Client: A phenylalanine stands out among alanines and charged residues on a helical face of my target, a bacterial YCII-related domain-containing protein.

The target sequence is: MQYMLLVYWNEGEHKSATKEQKAETFAAYAAYTEALKKAGAFVAGSGLQDSSLATVVRASDDKPTVLNGPYIESKEQLGGYYIIETADLDSAIAWAARCPGAQRDTVEVRPLMVY

My starting minibinder, of 76 residues, is: GTSIIFVKEDDIFAAVVIDGDDVNPAAFADDEALNRFAEENGLTDEQREMIREGADGTISDEDRQELAEILNRILQ

Predicted structure:
Amino acid sequence: MQYMLLVYWNEGEHKSATKEQKAETFAAYAAYTEALKKAGAFVAGSGLQDSSLATVVRASDDKPTVLNGPYIESKEQLGGYYIIETADLDSAIAWAARCPGAQRDTVEVRPLMVY
Amino acid sequence: GTSIIFVKEDDIFAAVVIDGDDVNPAAFADDEALNRFAEENGLTDEQREMIREGADGTISDEDRQELAEILNRILQ
């Protein structure tokens, strides 16, 4: 069964991190990704660029509206994601708890639709 | 067997050593971090250069396997 792991963080705190802290975080995520692949649980994943680069689009009338910046004003913004394949929700939560983001940031686990 | 992958973003480089179920990373924010790592772990100049070659994607298969074994011993 597939689950999305959504990693949220405070972008201001991440920008203020030292080069050493950024390297350690990058390496931790690289190792986590390889652990997922080794277990056969990895489907997809990526970091996202800063939310200031987001574009919001709505098409509720004859023309779409296009707005810069994130849709949701929040201290914590979506910073990255994974899609994982696991047996059940308990297994997905176990993987989420191992994510580097679960220790200092927030990880949301969401099951994907089955069609 | 022991294997290694290299992951790079901007100036940051990570080497990820895989040995069975064990996955161990080393991260280098810049050349100074690499030089410090090499000094702390007693790496030769040739071994430090292998890490740079891994980061650049120019490492030979023979050197890649040797580096994987070296880093596996260090990072356990």

Consultant: Structures and outcomes here are all inferred from computer predictions, not measured.

Client: What does Ile12Met do on the binder's second strand?

Consultant: It comes out ahead in the prediction and becomes the incumbent, the design to build on and beat. The start has no reliable placement, whereas Met12 rests against target Ala23 and Phe26. Its flexible, unbranched chain may fit around the ring more easily.

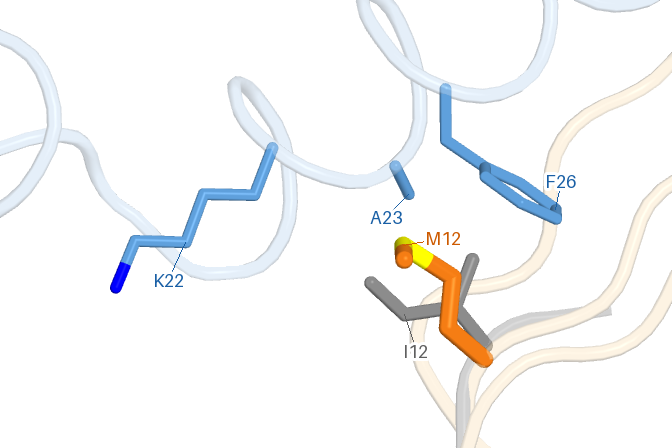
Ile12Met near target Lys22, Ala23 and Phe26, with the old side chain gray, the new orange and target residues blue. Dashes in these pictures mark polar contacts in a single prediction; the discussion ignores those that don't recur across predictions.

Client: And Ile18Phe, further along that strand?

Consultant: Predicted binding is reduced, so Ile18 stays. The ring lies against target Glu34 instead of Lys38, and binder Val16 loses Glu34, perhaps crowded out. A new contact between binder Ala27 and target Glu24 does not compensate.

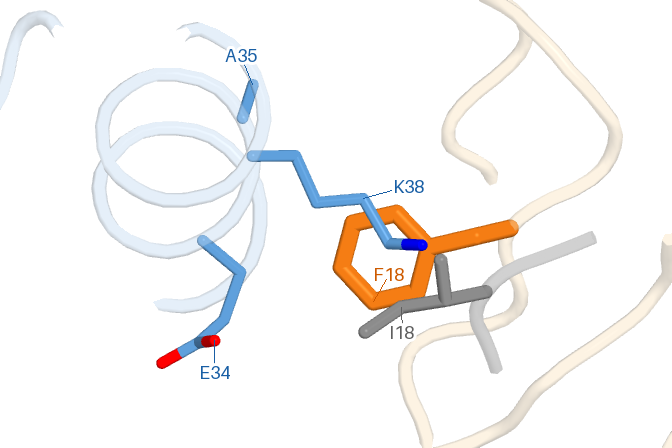
Ile18Phe beside target Glu34, Ala35 and Lys38.

Client: What about Val16Ile on the same strand?

Consultant: It scores above the incumbent and is kept. Both side chains cover target Ala30, Ala31 and Glu34, so the extra carbon may simply fill that shallow patch better.

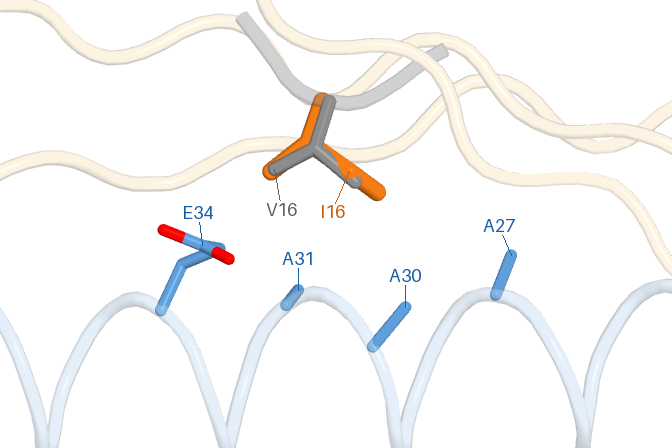
Val16Ile with target Ala27, Ala30, Ala31 and Glu34.

Client: And nearby Ala14Met?

Consultant: That falls far behind in the prediction and is dropped. Binder Ala14 sits against target Ala27, and with methionine the complex has no dependable arrangement. There is probably too little room for a long side chain.

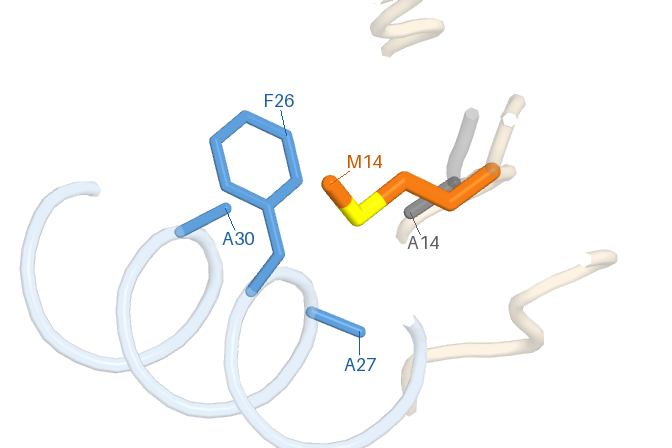
Ala14Met near target Phe26, Ala27 and Ala30.

Client: How does Ile5Glu/Glu9Met/Ala27Gly fare?

Consultant: Predicted binding is improved, and all three carry forward. On the first strand, position 5 still meets target Glu34, and position 9 target Phe26. On the third, Gly27 gives up alanine's packing against target Ala23 and Glu24, only grazing target Ala23 and Ala27. Binder Ile18 gains Glu34. Methionine plausibly suits an aromatic ring better than glutamate does, but no mutation is isolated.

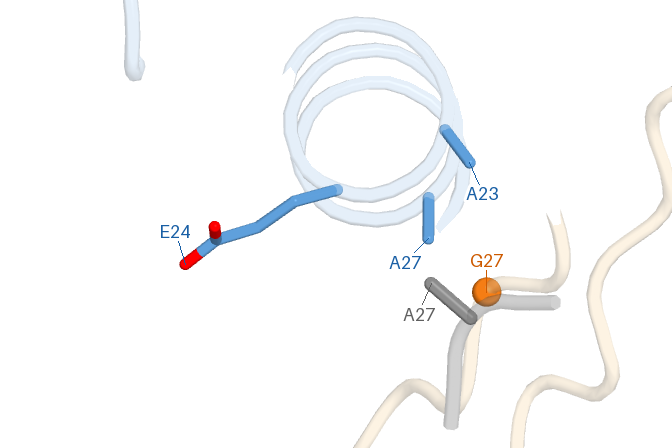
Binder Ala27Gly beside target Ala23, Glu24 and Ala27.

Client: What about Met12Leu/Gly27Ile/Arg36Lys?

Consultant: It scores far below the incumbent, which stays. Beforehand, Met12 touches target Lys22, Ala23 and Phe26, and Arg36, in the binder's first helix, forms a salt bridge with target Glu20. The variant cannot be placed reliably. Isoleucine may be too bulky where glycine sits, though any of the three could be responsible.

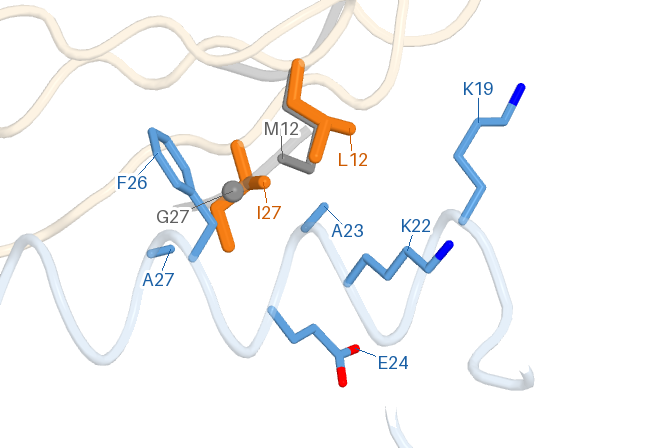
Met12Leu and Gly27Ile with target Lys22, Ala23, Glu24 and Phe26.

Client: And Ile18Leu/Phe37Trp/Glu49Arg?

Consultant: Predicted binding is essentially unchanged, so none is adopted. Leu18 only brushes target Glu34 and Lys38, where isoleucine leans on Glu34. Binder positions 37 and 49, both helical, make no lasting target contact either way.

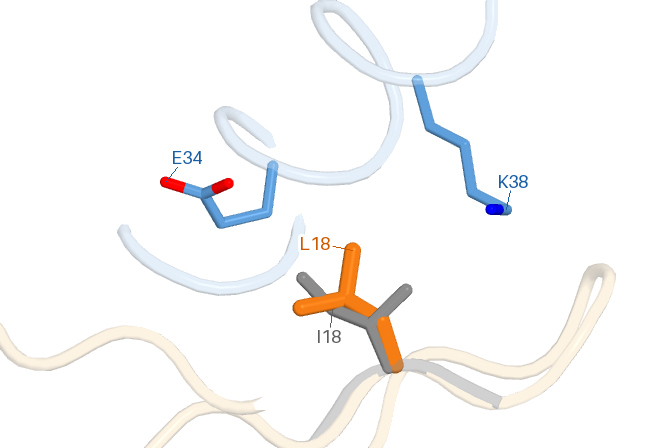
Ile18Leu near target Glu34 and Lys38.

Client: What happens with Thr2Val?

Consultant: It scores level with the incumbent and is left out. Neither side chain at this first-strand position consistently reaches the target.

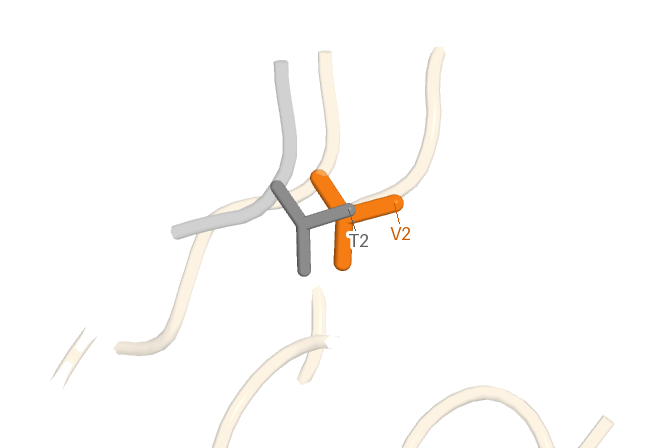
Thr2Val, with no target residue close enough to draw.

Client: And Val7Ala/Ile16Val/Ile18Leu?

Consultant: This variant comes out ahead in the prediction and takes over. Ala7, on the first strand, keeps target Phe26 but releases Ala30. Val16 covers the same patch as isoleucine, Leu18 again makes only light contact, and binder Glu5 now sits near the like charge of target Glu34. These contacts don't explain the gain, especially as isoleucine earlier beats valine at 16.

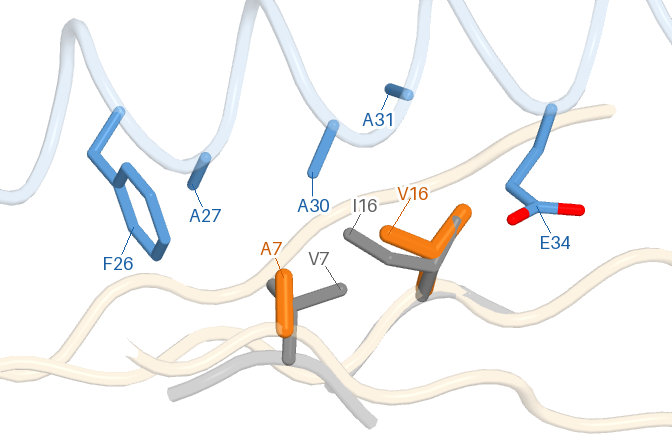
Ile16Val and Val7Ala with target Phe26, Ala30, Ala31 and Glu34.

Client: What does Glu5Ser/Met9Thr/Leu18Phe do?

Consultant: Predicted binding is sharply reduced, and the set is discarded. Ser5 and Thr9 keep their partners, and Phe18 settles against target Glu34 and Lys38. However, binder Val16 loses Glu34, and binder Gly20 loses its backbone hydrogen bond to Lys38. That echoes the earlier Phe18 variant, although the other mutations may contribute.

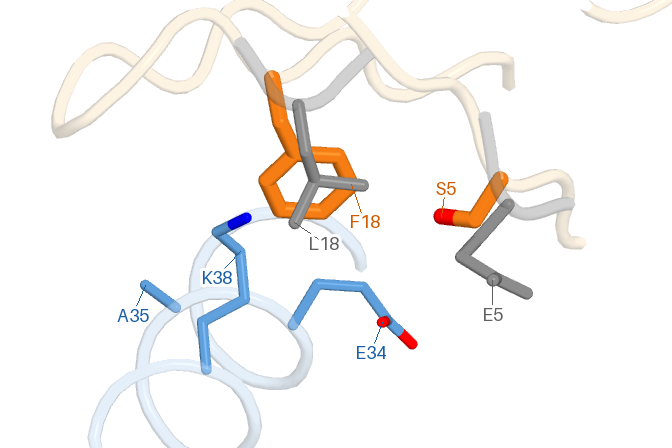
Leu18Phe and Glu5Ser beside target Glu34, Ala35 and Lys38.

Client: How about Ile4Val, on the first strand?

Consultant: The prediction is about even, so Ile4 remains. Neither residue holds a steady contact with the target.

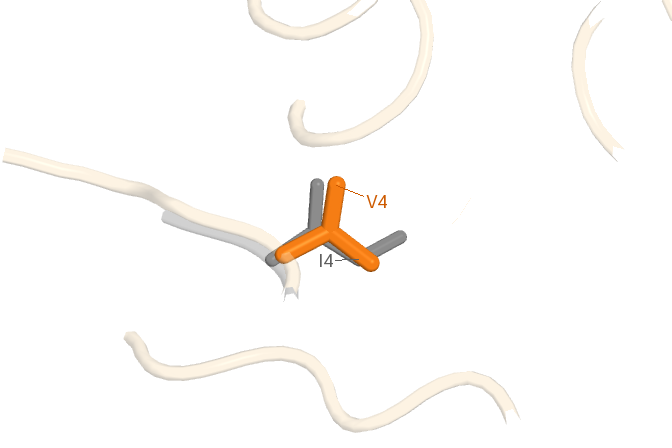
Ile4Val, with no target residue within drawing range.

Client: And Met12Val/Leu18Lys/Val23Met?

Consultant: It roughly ties with the incumbent in the prediction and isn't kept. Lys18 forms a salt bridge with target Glu34, and Met23, on the third strand, extends from target Ala31 and Ala35 to Glu34 and Lys38. Meanwhile, Val12 no longer reaches target Lys22, and binder Gly20's hydrogen bond disappears. Gains and losses may cancel.

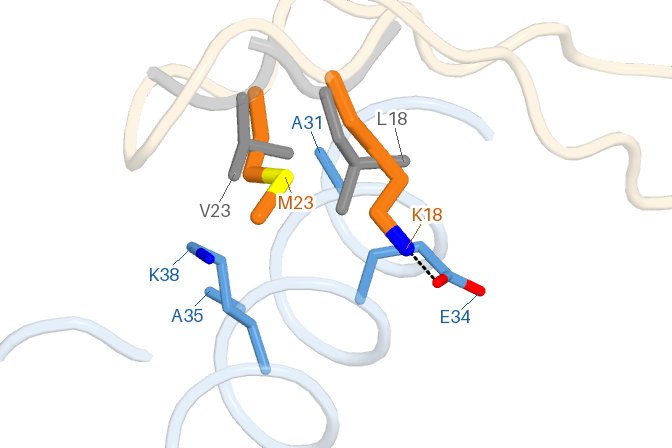
Val23Met and Leu18Lys with target Ala31, Glu34, Ala35 and Lys38.

Client: What about Asp21Thr/Phe28Asp/Glu32Asp?

Consultant: It scores far below the incumbent and is rejected, with no trustworthy docking position. Beforehand, binder Phe28 just grazes target Ala23, binder Glu32 grazes target Lys19, and loop residue Asp21 has no stable contact. Such light contacts explain little. Swapping a strand's aromatic residue for a charge might disturb the binder's own fold.

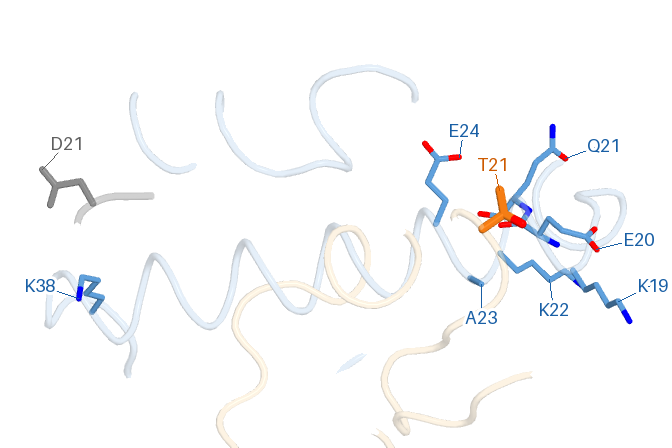
Asp21Thr, with the variant laid onto the earlier design's pose and target residues including Lys19, Ala23 and Lys38.

Client: And Glu5Ala/Val16Leu/Ala29Leu?

Consultant: Predicted binding is greatly reduced, so the incumbent stands. The mutated positions keep their packing partners, yet binder Ala7 loses target Phe26, and binder Met12 loses target Lys22 and Ala23. One or both leucines may lever the sheet away from that region.

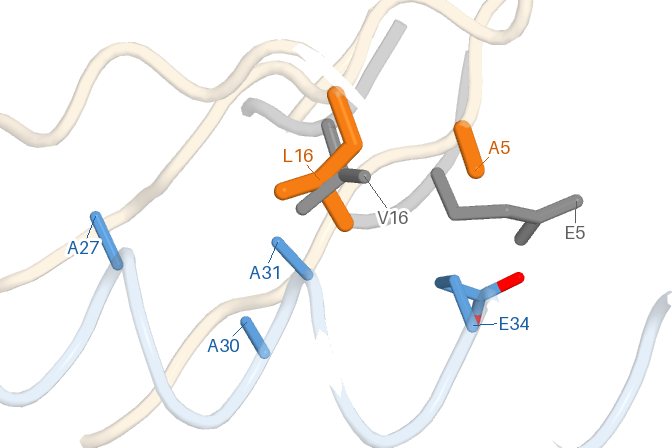
Val16Leu and Glu5Ala near target Ala27, Ala30, Ala31 and Glu34.

Client: What does Leu18Trp do alone?

Consultant: It comes out behind in the prediction, and leucine stays. Tryptophan turns a glancing contact into packing across target Glu34, Ala35 and Lys38, but binder Val23 loses target Ala31. As with phenylalanine, a large ring here seems to cost a neighbour its fit.

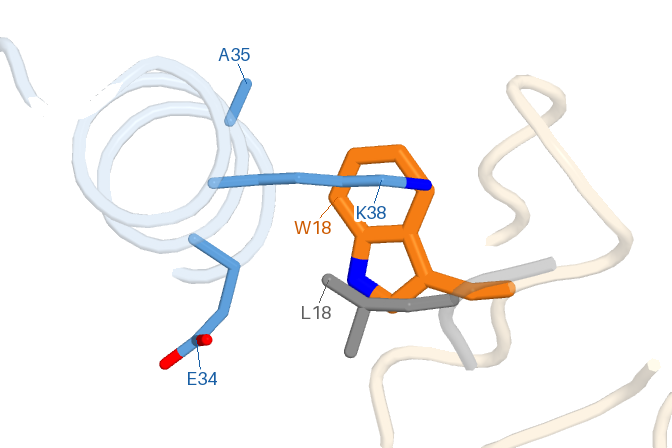
Leu18Trp beside target Glu34, Ala35 and Lys38.

Client: And Val16Glu?

Consultant: That scores far below the incumbent and is set aside. Valine's packing against target Ala30, Ala31 and Glu34 gives way to an uncertain placement. Burying a negative charge against alanines, beside another glutamate, is probably costly.

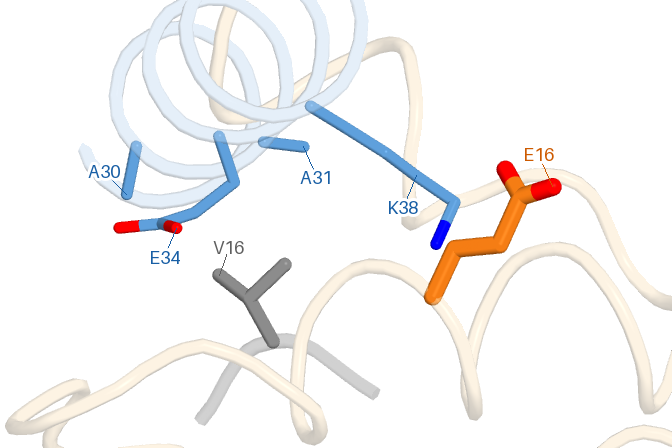
Val16Glu, laid onto the earlier design's pose, with target Ala30, Ala31, Glu34 and Lys38.

Client: How does Ala7Phe/Gly20Asp/Ala29Gly compare?

Consultant: Predicted binding is reduced, so nothing carries forward. Phe7 reaches beyond target Phe26 to Ala30 and Glu34. In the binder's loops, Asp20 retains the backbone bond to target Lys38, while Gly29 loosens its hold on target Lys19 and Asp30 packs there. The contacts single out no culprit.

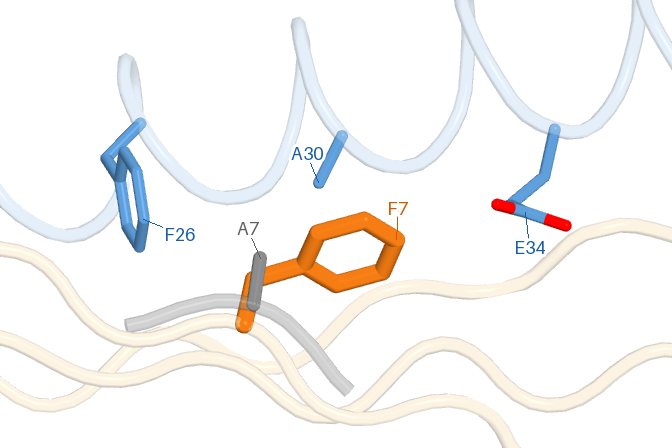
Ala7Phe with target Phe26, Ala30 and Glu34.

Client: And Glu5Gln/Asp21Thr/Val23Leu?

Consultant: It lands behind in the prediction and is not adopted. Gln5 keeps touching target Glu34 without the like charge, Leu23 adds Glu34 to its contacts with target Ala31 and Ala35, and Thr21 stays out of steady contact. That looks favorable, so the loss is unexplained.

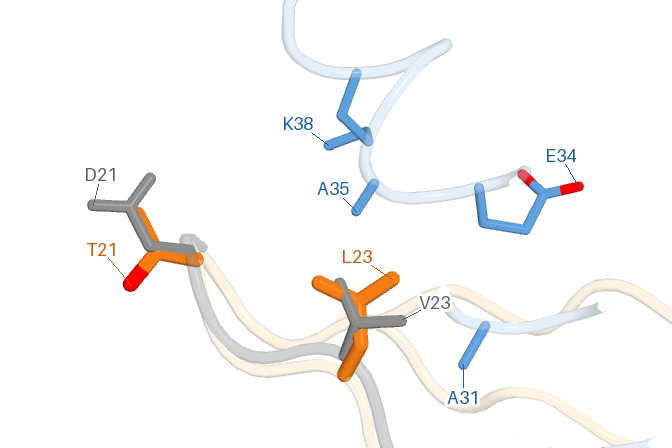
Val23Leu and Asp21Thr with target Ala31, Glu34, Ala35 and Lys38.

Client: Which design is best overall?

Consultant: The incumbent, carrying Ile5Glu/Val7Ala/Glu9Met/Ile12Met/Ile18Leu/Ala27Gly. It scores far above the start and has a confidently predicted interface.

Its sequence is: GTSIEFAKMDDMFAAVVLDGDDVNPAGFADDEALNRFAEENGLTDEQREMIREGADGTISDEDRQELAEILNRILQ

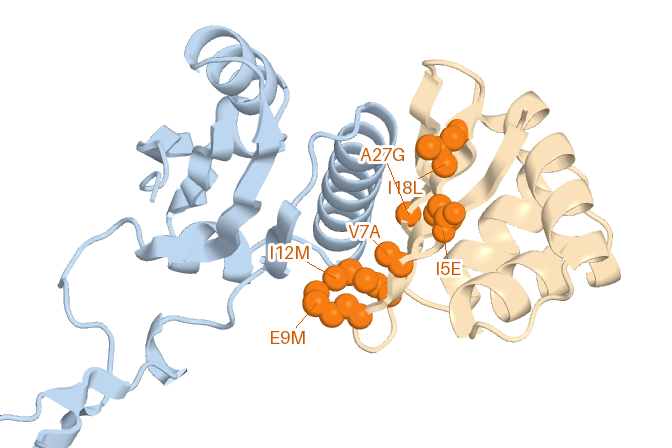
The final complex, with the target pale blue, the binder pale orange and side chains that differ from the start as orange spheres.

Client: So what does this target want from a binder?

Consultant: The predictions favor a mostly nonpolar sheet laid against its alanine-rich helical face. Target Phe26 is surrounded by the binder's small Ala7 and Ala14 and flexible Met9 and Met12, with single mutations supporting Met12 and Ala14. Binder Val16, Val23 and Pro25 cover the target's alanines, and position 16 suits valine or isoleucine. Binder loops add polar contacts at either end: Asp30 pairs with target Lys19, and Gly20's backbone bonds to target Lys38.

On the binder, the predictions disfavor a long side chain at 14, a negative charge at 16 and large rings at 18. Added contact around target Glu34 does not reliably help, so the better prospect is a close fit that preserves the neighbouring contacts.